Nanobody design against the N-terminal domain of RimO

The starting design is a nanobody modelled against the MTTase N-terminal domain of RimO, the ribosomal protein uS12 methylthiotransferase of Chlorobium phaeobacteroides. Every structure and binding outcome here is a prediction, with no affinity measurement behind it.

Target: RSIFLLSLGCSKNTVDSERLIGQARRKGLSFTNEPDEADIVIINTCGFIADAKTESIDEILAAAEKRKNGEIEALYVMGCLSALYAAELRAELPEVDRFFGTADLPEILNILGTAYD

Starting design: QVQLQESGGGLVQPGGSLRLSCAASGFRISIYAMGWFRQAPGKEREFVAASLSLLGETNYADSVKGRFTISTDNAKNTVYLQMNSLNSGDTAVYYCAAAKRYSSLLRGSGEPDYWGQGTQVTVSS

Here is the predicted structure of the unmutated complex.
């Protein structure tokens, strides 16, 4: 199984995404740079910059459509937009398997590790 | 199967008010970006207003700020445009639009995925 992680917005999200990838790889998880080859999609969202909020929503909606059509096996959304808008997004997008906040890296790694074994 | 149907256009005096409605079917307005555009005779279609439903945000063209208000009623799956203090420059066919990508409506030059048939608004004596 392969994971595609999309990191949006600011340099803090890039650092958090790099930490996730590094720790997940130490647990034996595979990442791909090809979104169409991924079994699992993770979107690390930004909620502070107007263009990044719009981009984050656009990417969530596109991935939710793939999840709905069975093109990916799981969709996870993390980061500050997820933290700020989780209730609204969850109510409208049941295709997202889990929403995480900005400080939930250990929880994300646990779920990914459990799904792989 | 996506359909957008505008209503509420008509003839109104300068300074008057009008409320347009856009009934949507085949999708939920609560997840898409919804917008209004207009096209005056001999001019290109221009952005008027957008509702970014999942963000709870609205955007307006400078020419209508403070006079027009976009709103939604999710239970009726309907988008509204309240137009106040109308002037002759507001005369146009008004179109409801929906976009799967929020960025398509924000720039005003994006390509919405769905369009209504339009409703005429005429501000004249």
């Amino acid at each position: 199984r392969s994971i595609f992680l999309l990191s949006l917005g600011c340099s803090k999200n890039t650092v958090d995404s790099e930490r996730l990838i590094g720790q997940a790889r130490r647990k034996g998880l595979s990442f791909t740079n090809e979104p169409d080859e991924a079994d699992i999609v993770i979107i690390n969202t930004c909620g502070f910059i107007a263009d990044a909020k719009t981009e984050s929503i656009d990417e969530i909606l596109a991935a939710a459509e793939k999840r709905k059509n069975g093109e990916i096996e799981a969709l996870y959304v993390m980061g500050c937009l997820s933290a700020l808008y989780a209730a609204e997004l969850r109510a409208e997008l049941p295709e997202v398997d889990r929403f995480f906040g900005t400080a939930d890296l250990p929880e994300i790694l646990n779920i990914l590790g459990t799904a792989y074994d | 199967q996506v359909q957008l149907q505008e209503s509420g256009g008509g003839l109104v005096q300068p300074g008057g008010s009008l409320r347009l409605s856009c009934a949507a079917s085949g999708f939920r307005i609560s997840i898409y970006a919804m917008g209004w555009f207009r096209q005056a005779p001999g001019k290109e279609r221009e952005f008027v207003a957008a509702s970014l439903s999942l963000l709870g945000e609205t955007n307006y063209a400078d020419s209508v700020k403070g006079r027009f208000t976009i709103s939604t009623d999710n239970a009726k799956n309907t988008v509204y445009l309240q137009m106040n203090s109308l002037n002759s420059g507001d005369t146009a066919v008004y179109y409801c639009a929906a976009a799967k990508r929020y960025s398509s409506l924000l720039r005003g030059s994006g390509e919405p995925d769905y369009w209504g048939q339009g409703t005429q608004v005429t501000v004249s004596s």

Numbering is sequential along each chain, not by an antibody scheme. The nanobody sits on a helical surface. In CDR1, Arg28, Ser30 and Ile31 gather around target Glu92. In CDR2, Leu54 and Leu55 cover a hydrophobic patch around target Ile57, while Glu57 pairs with target Lys53. In CDR3, Arg101, Tyr102 and Ser103 meet target Asp58.

Trial 1. The swaps are lysine in place of Arg28, phenylalanine in place of Ile31 and Leu55, and isoleucine in place of Leu54. The old CDR1 pair touches target Glu92, and the leucines share target Ile57. The design scores below the start. Phe31 gains hydrophobic contacts, but the pose shifts, Lys28 lacks the salt bridge, and Ile54 and Tyr102 both leave Ile57, losses that probably outweigh the gain.

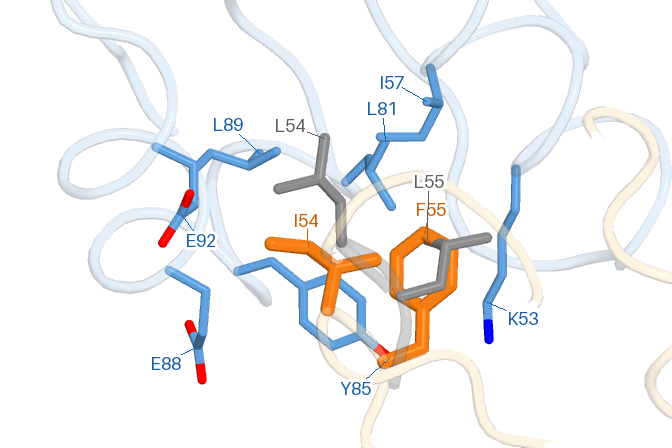
Isoleucine at 54 and phenylalanine at 55 near target Ile57, Tyr85 and Leu89, with old side chains gray, new ones orange and target residues blue. Each close-up shows one of several predicted models, with close polar atoms joined by dashes; the text counts only contacts that most of the models share.

Trial 2. Histidine goes in place of Ile31, which lies against target Glu92, tryptophan in place of Ser53, which has no steady contact, and arginine in place of Ser103, which hydrogen-bonds to target Asp58. Computed binding goes down. Trp53 reaches Glu92, but His31 only grazes it, and Tyr102 leaves target Leu61. Arg103 keeps the backbone bond to Asp58 without forming a salt bridge, so its charge may go unused.

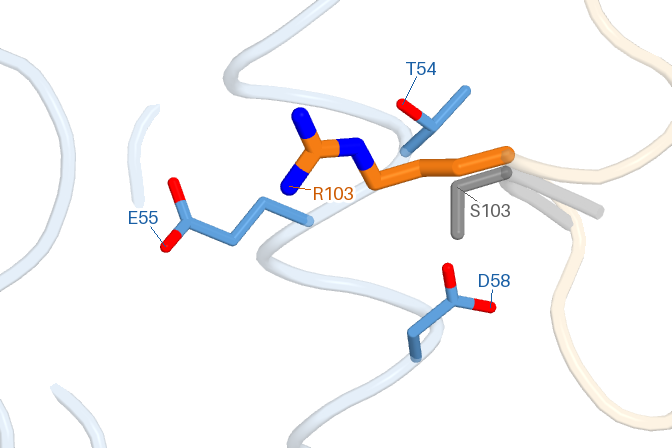
Arginine in place of Ser103, with target Thr54, Glu55 and Asp58.

Trial 3. This trial puts tryptophan in place of Ser53 and arginine in place of both Gly56 and Ser103. Only Ser103 has a steady partner, target Asp58. The design outperforms the start in silico and becomes the running best. Arg56 forms a salt bridge with target Glu88, Arg103 with Asp58, and the unchanged Arg107 with target Asp51, while Trp53 makes no steady contact. Charge pairing on this acidic surface is the likely benefit, though no swap is isolated.

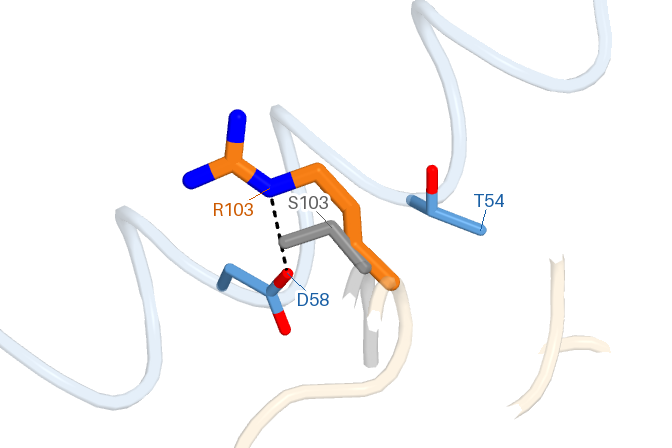
Arginine in place of Ser103, with target Thr54 and Asp58.

Trial 4. The only swap is aspartate in place of Glu57, the salt-bridge partner of target Lys53. The design scores about level with the running best, which stays. The shorter side chain loses the bridge, suggesting that this pair contributes little.

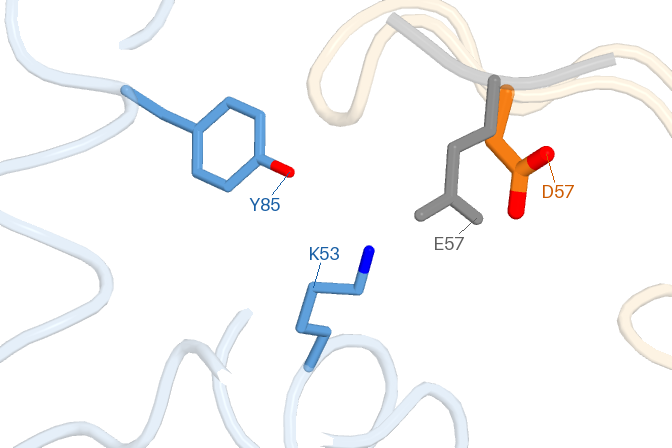
Aspartate in place of Glu57, with target Lys53 and Tyr85.

Trial 5. Aspartate goes in place of Leu54 and Leu55, both on target Ile57, and glutamate in place of Arg56, which pairs with target Glu88. The calculation strongly disfavors the result. In a different pose, neither aspartate holds a contact, and Glu56 meets target Ala50 and Lys53. Carboxylates probably suit neither the hydrophobic patch nor its acidic rim.

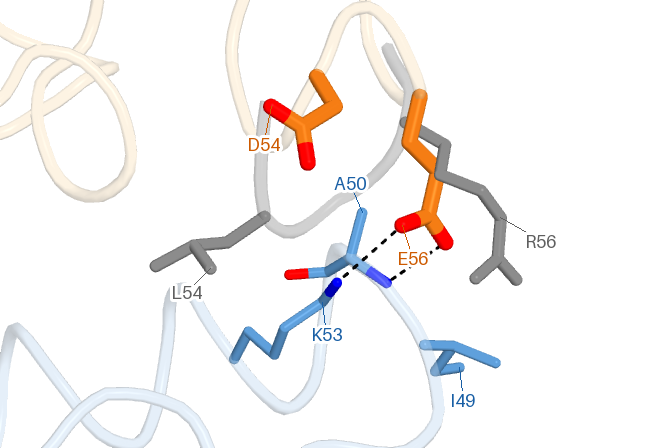
Glutamate at 56 and aspartate at 54 near target Ile49, Ala50 and Lys53, with the old binder laid onto the new pose.

Trial 6. The design takes glutamine in place of Arg28 and leucine in place of Tyr102 and Arg103. The arginines pair with target Glu92 and Asp58, and the tyrosine rests on target Thr54 and Ile57. It is a far poorer predicted binder. Both leucines keep backbone bonds to Asp58, but the two salt bridges vanish. Lost charge, the lost tyrosine or both could be responsible.

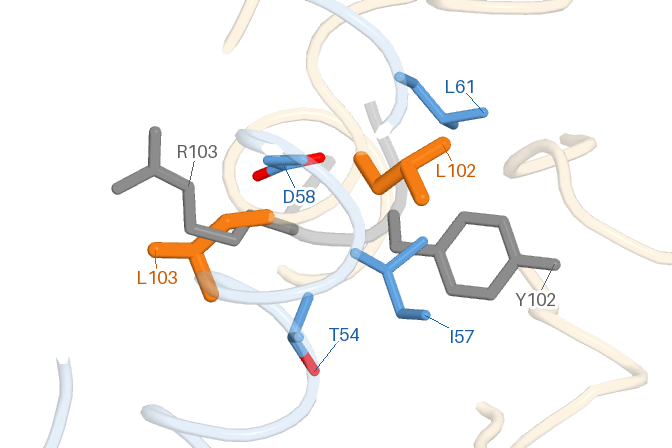
Leucines in place of Tyr102 and Arg103, with target Thr54, Ile57, Asp58 and Leu61.

Trial 7. Valine goes in place of Arg28, phenylalanine in place of Leu54 and Leu106, and asparagine in place of Tyr102. Arg28 pairs with target Glu92, Leu54 and Tyr102 share target Ile57, and Leu106 touches target Thr54. Computed binding drops sharply. No reliable pose emerges, so contacts cannot explain the loss.

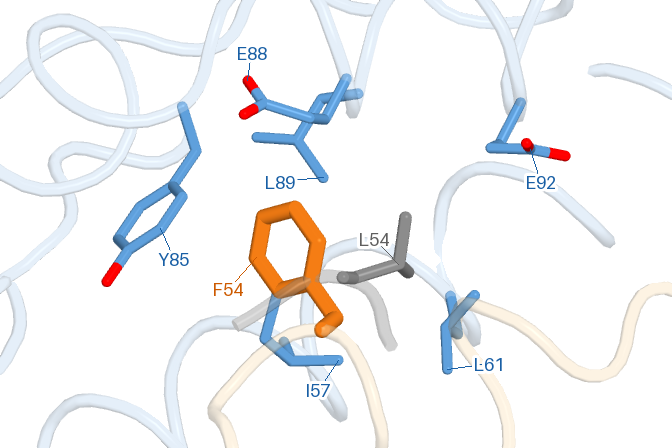
Phenylalanine in place of Leu54, with target Ile57, Leu61 and Leu89.

Trial 8. The swaps are valine in place of Ile31, phenylalanine in place of Leu55, aspartate in place of Glu57 and alanine in place of Arg103. Ile31 brushes target Glu92, Leu55 lies on target Ile57 and Tyr85, and the charged pair bridge to target Lys53 and Asp58. The design scores far below the running best. Asp57 retains its bridge and Phe55 reaches target Ile60 and Leu89, but Leu54 leaves Ile57 and Ala103 keeps only the backbone bond. Disturbed packing and lost charge may both count.

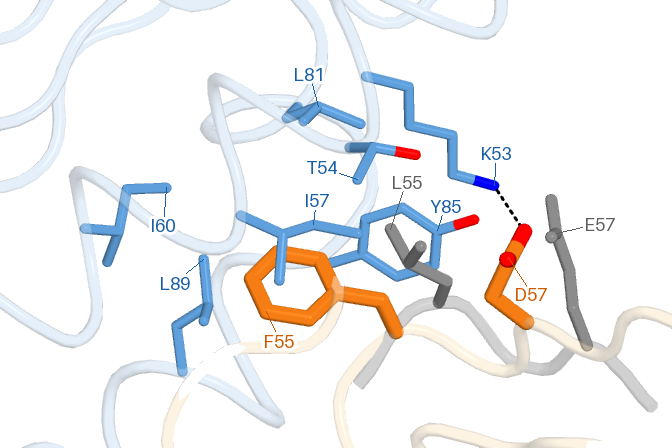
Phenylalanine at 55 and aspartate at 57, with target Lys53, Ile57, Ile60 and Tyr85.

Trial 9. Alanine goes in place of Leu106, which rests against target Thr54. Computed binding goes up, and this swap is carried forward. Ala106 scarcely reaches the threonine and adds no contact. Less bulk may let CDR3 settle more easily, though the contacts do not show this.

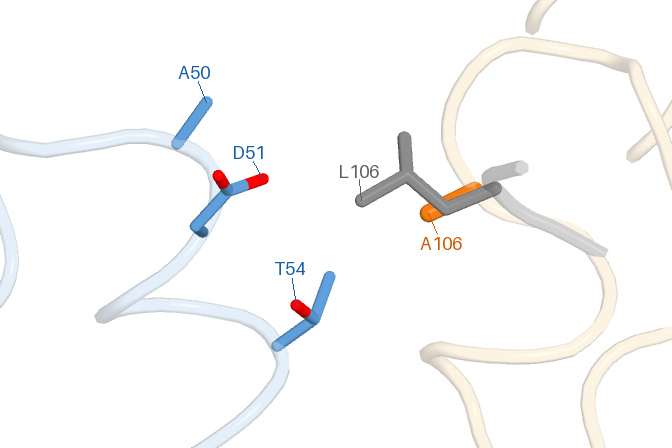
Alanine in place of Leu106, with target Ala50, Asp51 and Thr54.

Trial 10. This trial puts isoleucine in place of Leu55, aspartate in place of Arg56 and serine in place of Tyr102. Leu55 and Tyr102 touch target Ile57, while Arg56 pairs with target Glu88 and bonds to the backbone of target Leu84. The design underperforms by a wide margin in silico. Its placement is uncertain, but repulsion between Asp56 and Glu88 is one plausible cost.

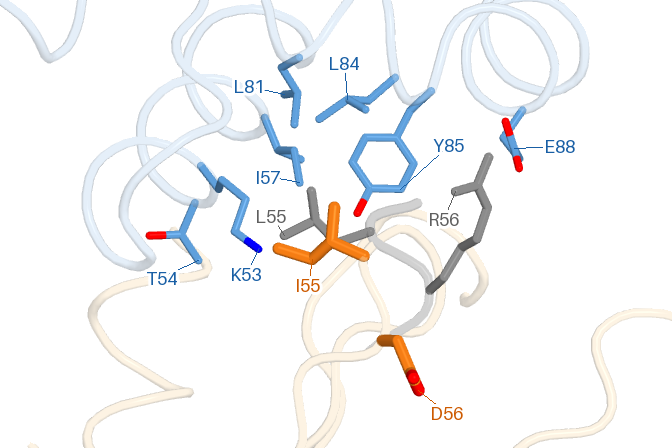
Isoleucine at 55 and aspartate at 56, with target Ile57, Tyr85 and Glu88.

Trial 11. Valine goes in place of Ile31, serine in place of Leu55 and lysine in place of Arg56. Ile31 grazes target Leu61, Glu92 and Leu93, while the other two share target Tyr85. Predicted binding is much poorer, and the pose is unresolved. Lysine preserves the charge, so the small, polar serine on the hydrophobic patch is a reasonable suspect.

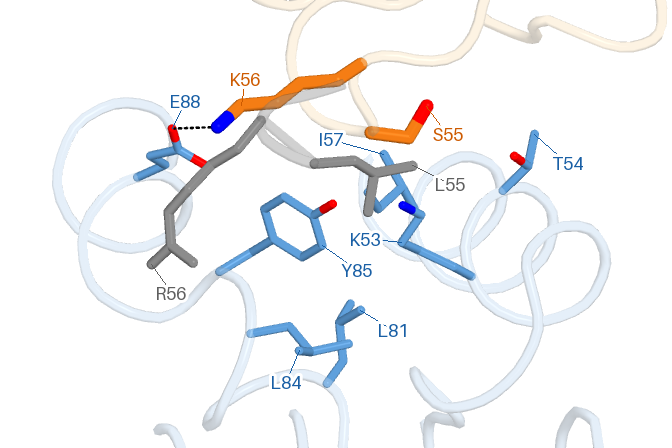
Serine at 55 and lysine at 56, with target Ile57, Tyr85 and Glu88.

Trial 12. The swaps are leucine in place of Arg28, proline in place of Leu54, arginine in place of Leu55 and tyrosine in place of Arg103. The old arginines pair with target Glu92 and Asp58, and the leucines cover target Ile57. The design is heavily disfavored by the calculation, with no dependable pose. Giving up salt bridges and hydrophobic packing together probably leaves too little to anchor it.

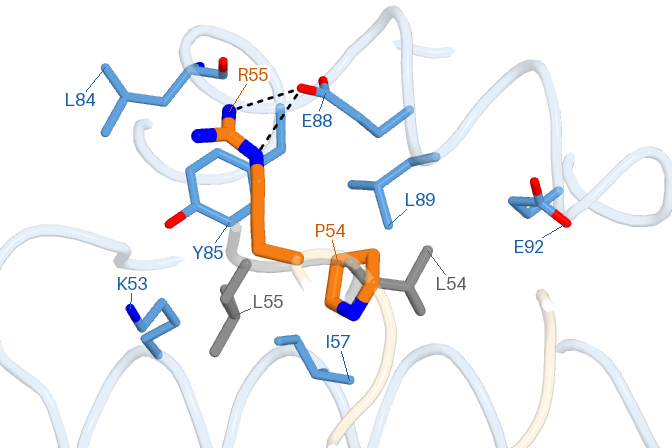
Proline at 54 and arginine at 55, with target Ile57, Tyr85 and Leu89.

Trial 13. Glutamate goes in place of Arg28, phenylalanine in place of Leu54, proline in place of Tyr102 and lysine in place of Arg103. The arginines hold target Glu92 and Asp58, and the other two touch target Ile57. Computed binding falls steeply, and the model finds no convincing placement. Glu28 may repel Glu92, and proline, lacking an amide hydrogen, could disrupt the backbone bond to Asp58.

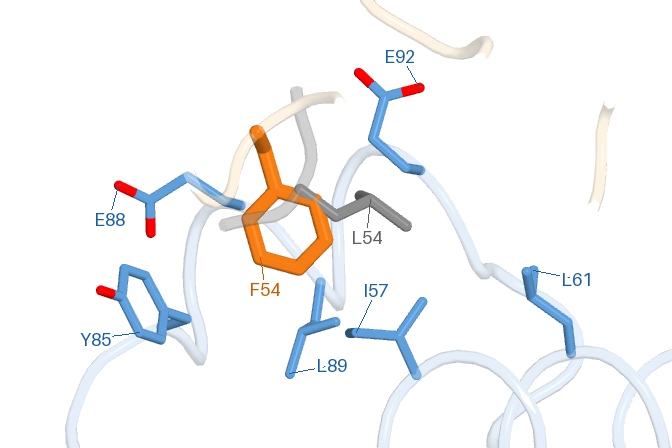
Phenylalanine in place of Leu54, with target Ile57, Tyr85 and Leu89.

Trial 14. The design takes lysine in place of Arg28, proline in place of Leu54, serine in place of Tyr102 and histidine in place of Arg107. The arginines bridge to target Glu92 and Asp51, and Leu54 and Tyr102 flank target Ile57. It scores far below the running best. Without a trustworthy pose, lost cover over Ile57 is only a possible cause.

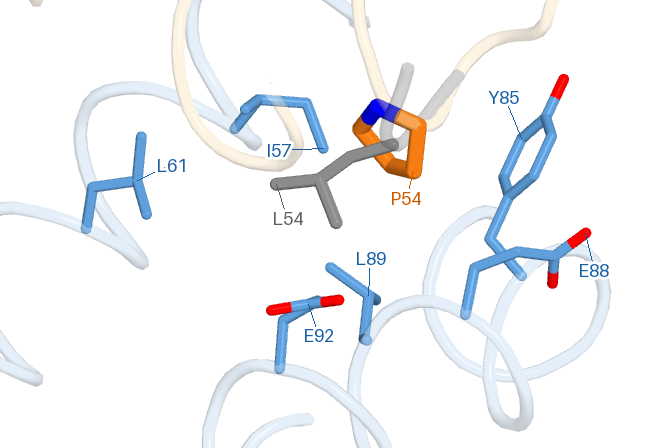
Proline in place of Leu54, with target Ile57, Leu61 and Leu89.

Trial 15. Lysine goes in place of Arg28, histidine in place of Ile31, arginine in place of Tyr32 and glutamine in place of Arg101. Arg28 pairs with target Glu92, Ile31 grazes that area, Tyr32 has no steady contact, and Arg101 lies against target Asp58. The result is a better predicted binder and the new running best. His31 fits against target Leu61, Glu92 and Leu93, and both it and Lys28 bond to the Glu92 backbone, though the salt bridge goes. Gln101 stays on Asp58, and Arg32 finds no steady partner. The histidine's fit may help, but it depends on context, since His31 made little contact in trial 2.

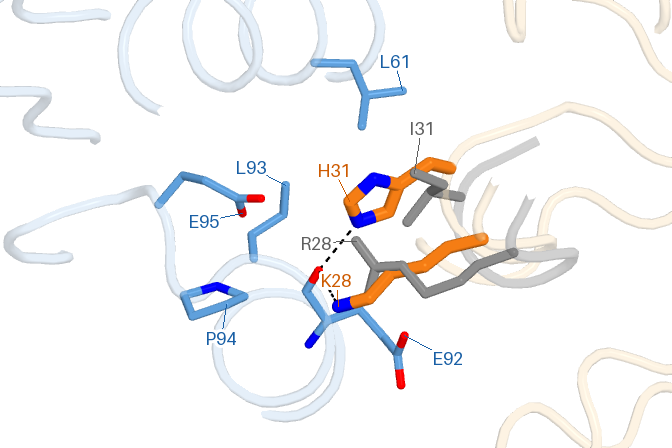
Histidine at 31 and lysine at 28, with target Leu61, Glu92 and Leu93.

Trial 16. The single swap is phenylalanine in place of Tyr102, which touches target Thr54, Ile57 and Leu61 and bonds through its backbone to target Asp58. The design underperforms severely in silico. Phe102 keeps all these contacts, so the hydroxyl appears to matter in a way they do not explain.

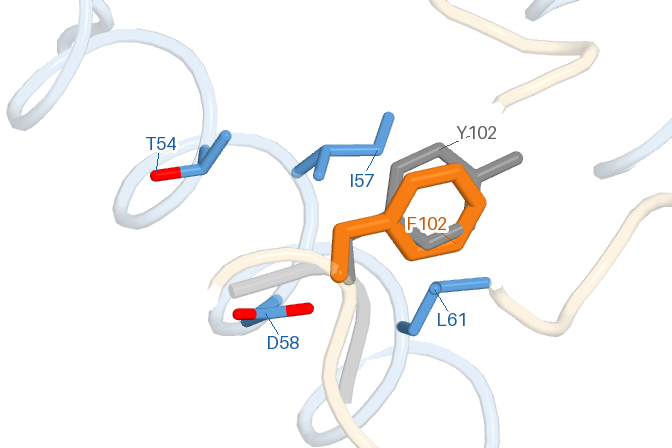
Phenylalanine in place of Tyr102, with target Thr54, Ile57, Asp58 and Leu61.

Trial 17. Histidine goes in place of Trp53, which now lies against target Glu88 and Glu92. Computed binding is essentially unchanged, and tryptophan stays. His53 only brushes the glutamates, while framework Asn74 gains a hydrogen bond to Glu92. The large ring seems dispensable, or the new bond compensates.

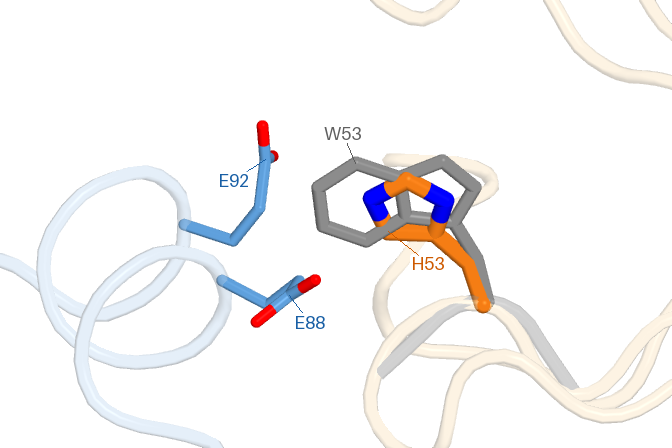
Histidine in place of Trp53, with target Glu88 and Glu92.

Trial 18. Phenylalanine goes in place of Leu55, which touches target Lys53, Thr54, Ile57 and Tyr85. The calculation strongly disfavors it. The ring meets the same residues, but Arg56 loses its bond to the target Leu84 backbone and Tyr102 leaves Thr54. The site seems to need leucine's shape as well as its hydrophobicity.

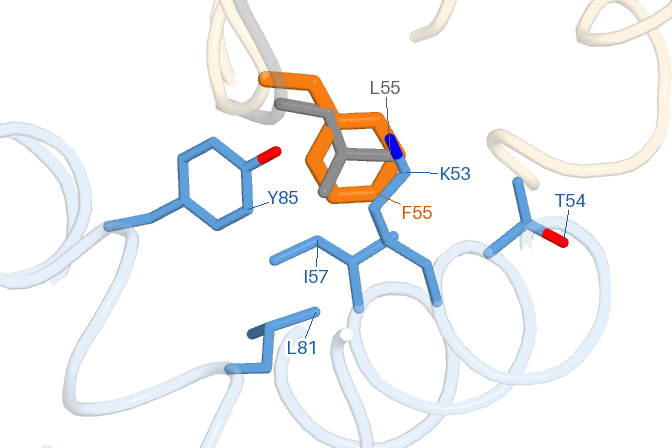
Phenylalanine in place of Leu55, with target Lys53, Thr54, Ile57 and Tyr85.

The best design combines the swaps of trials 3, 9 and 15. It is a far better predicted binder than the start, with a confidently modelled interface.

Final design: QVQLQESGGGLVQPGGSLRLSCAASGFKISHRAMGWFRQAPGKEREFVAASLWLLRETNYADSVKGRFTISTDNAKNTVYLQMNSLNSGDTAVYYCAAAKQYRSLARGSGEPDYWGQGTQVTVSS

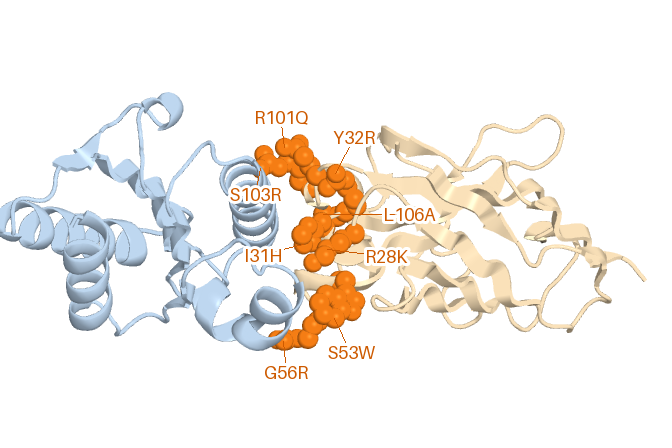
The final complex, with the target pale blue, the binder pale orange and side chains that differ from the start as orange spheres.

The predictions favor a closely fitted hydrophobic center with positive charges around it. Binder Leu54, Leu55 and Tyr102 cover target Ile57 and the neighboring Leu61, Tyr85 and Leu89. Even phenylalanine is costly at 55 or 102, and every design that changes Leu54 scores lower, although that position is never tested alone. Around the center, the favored designs pair binder Arg56, Arg103 and Arg107 with target Glu88, Asp58 and Asp51. Binder Lys28, Ser30 and His31 supply hydrogen bonds to target Glu92.

Alanine is preferred to leucine at binder position 106, while 53 tolerates histidine and 57 tolerates aspartate. The predictions argue against polar, charged or proline replacements in the hydrophobic center, and against acids facing the target's carboxylates.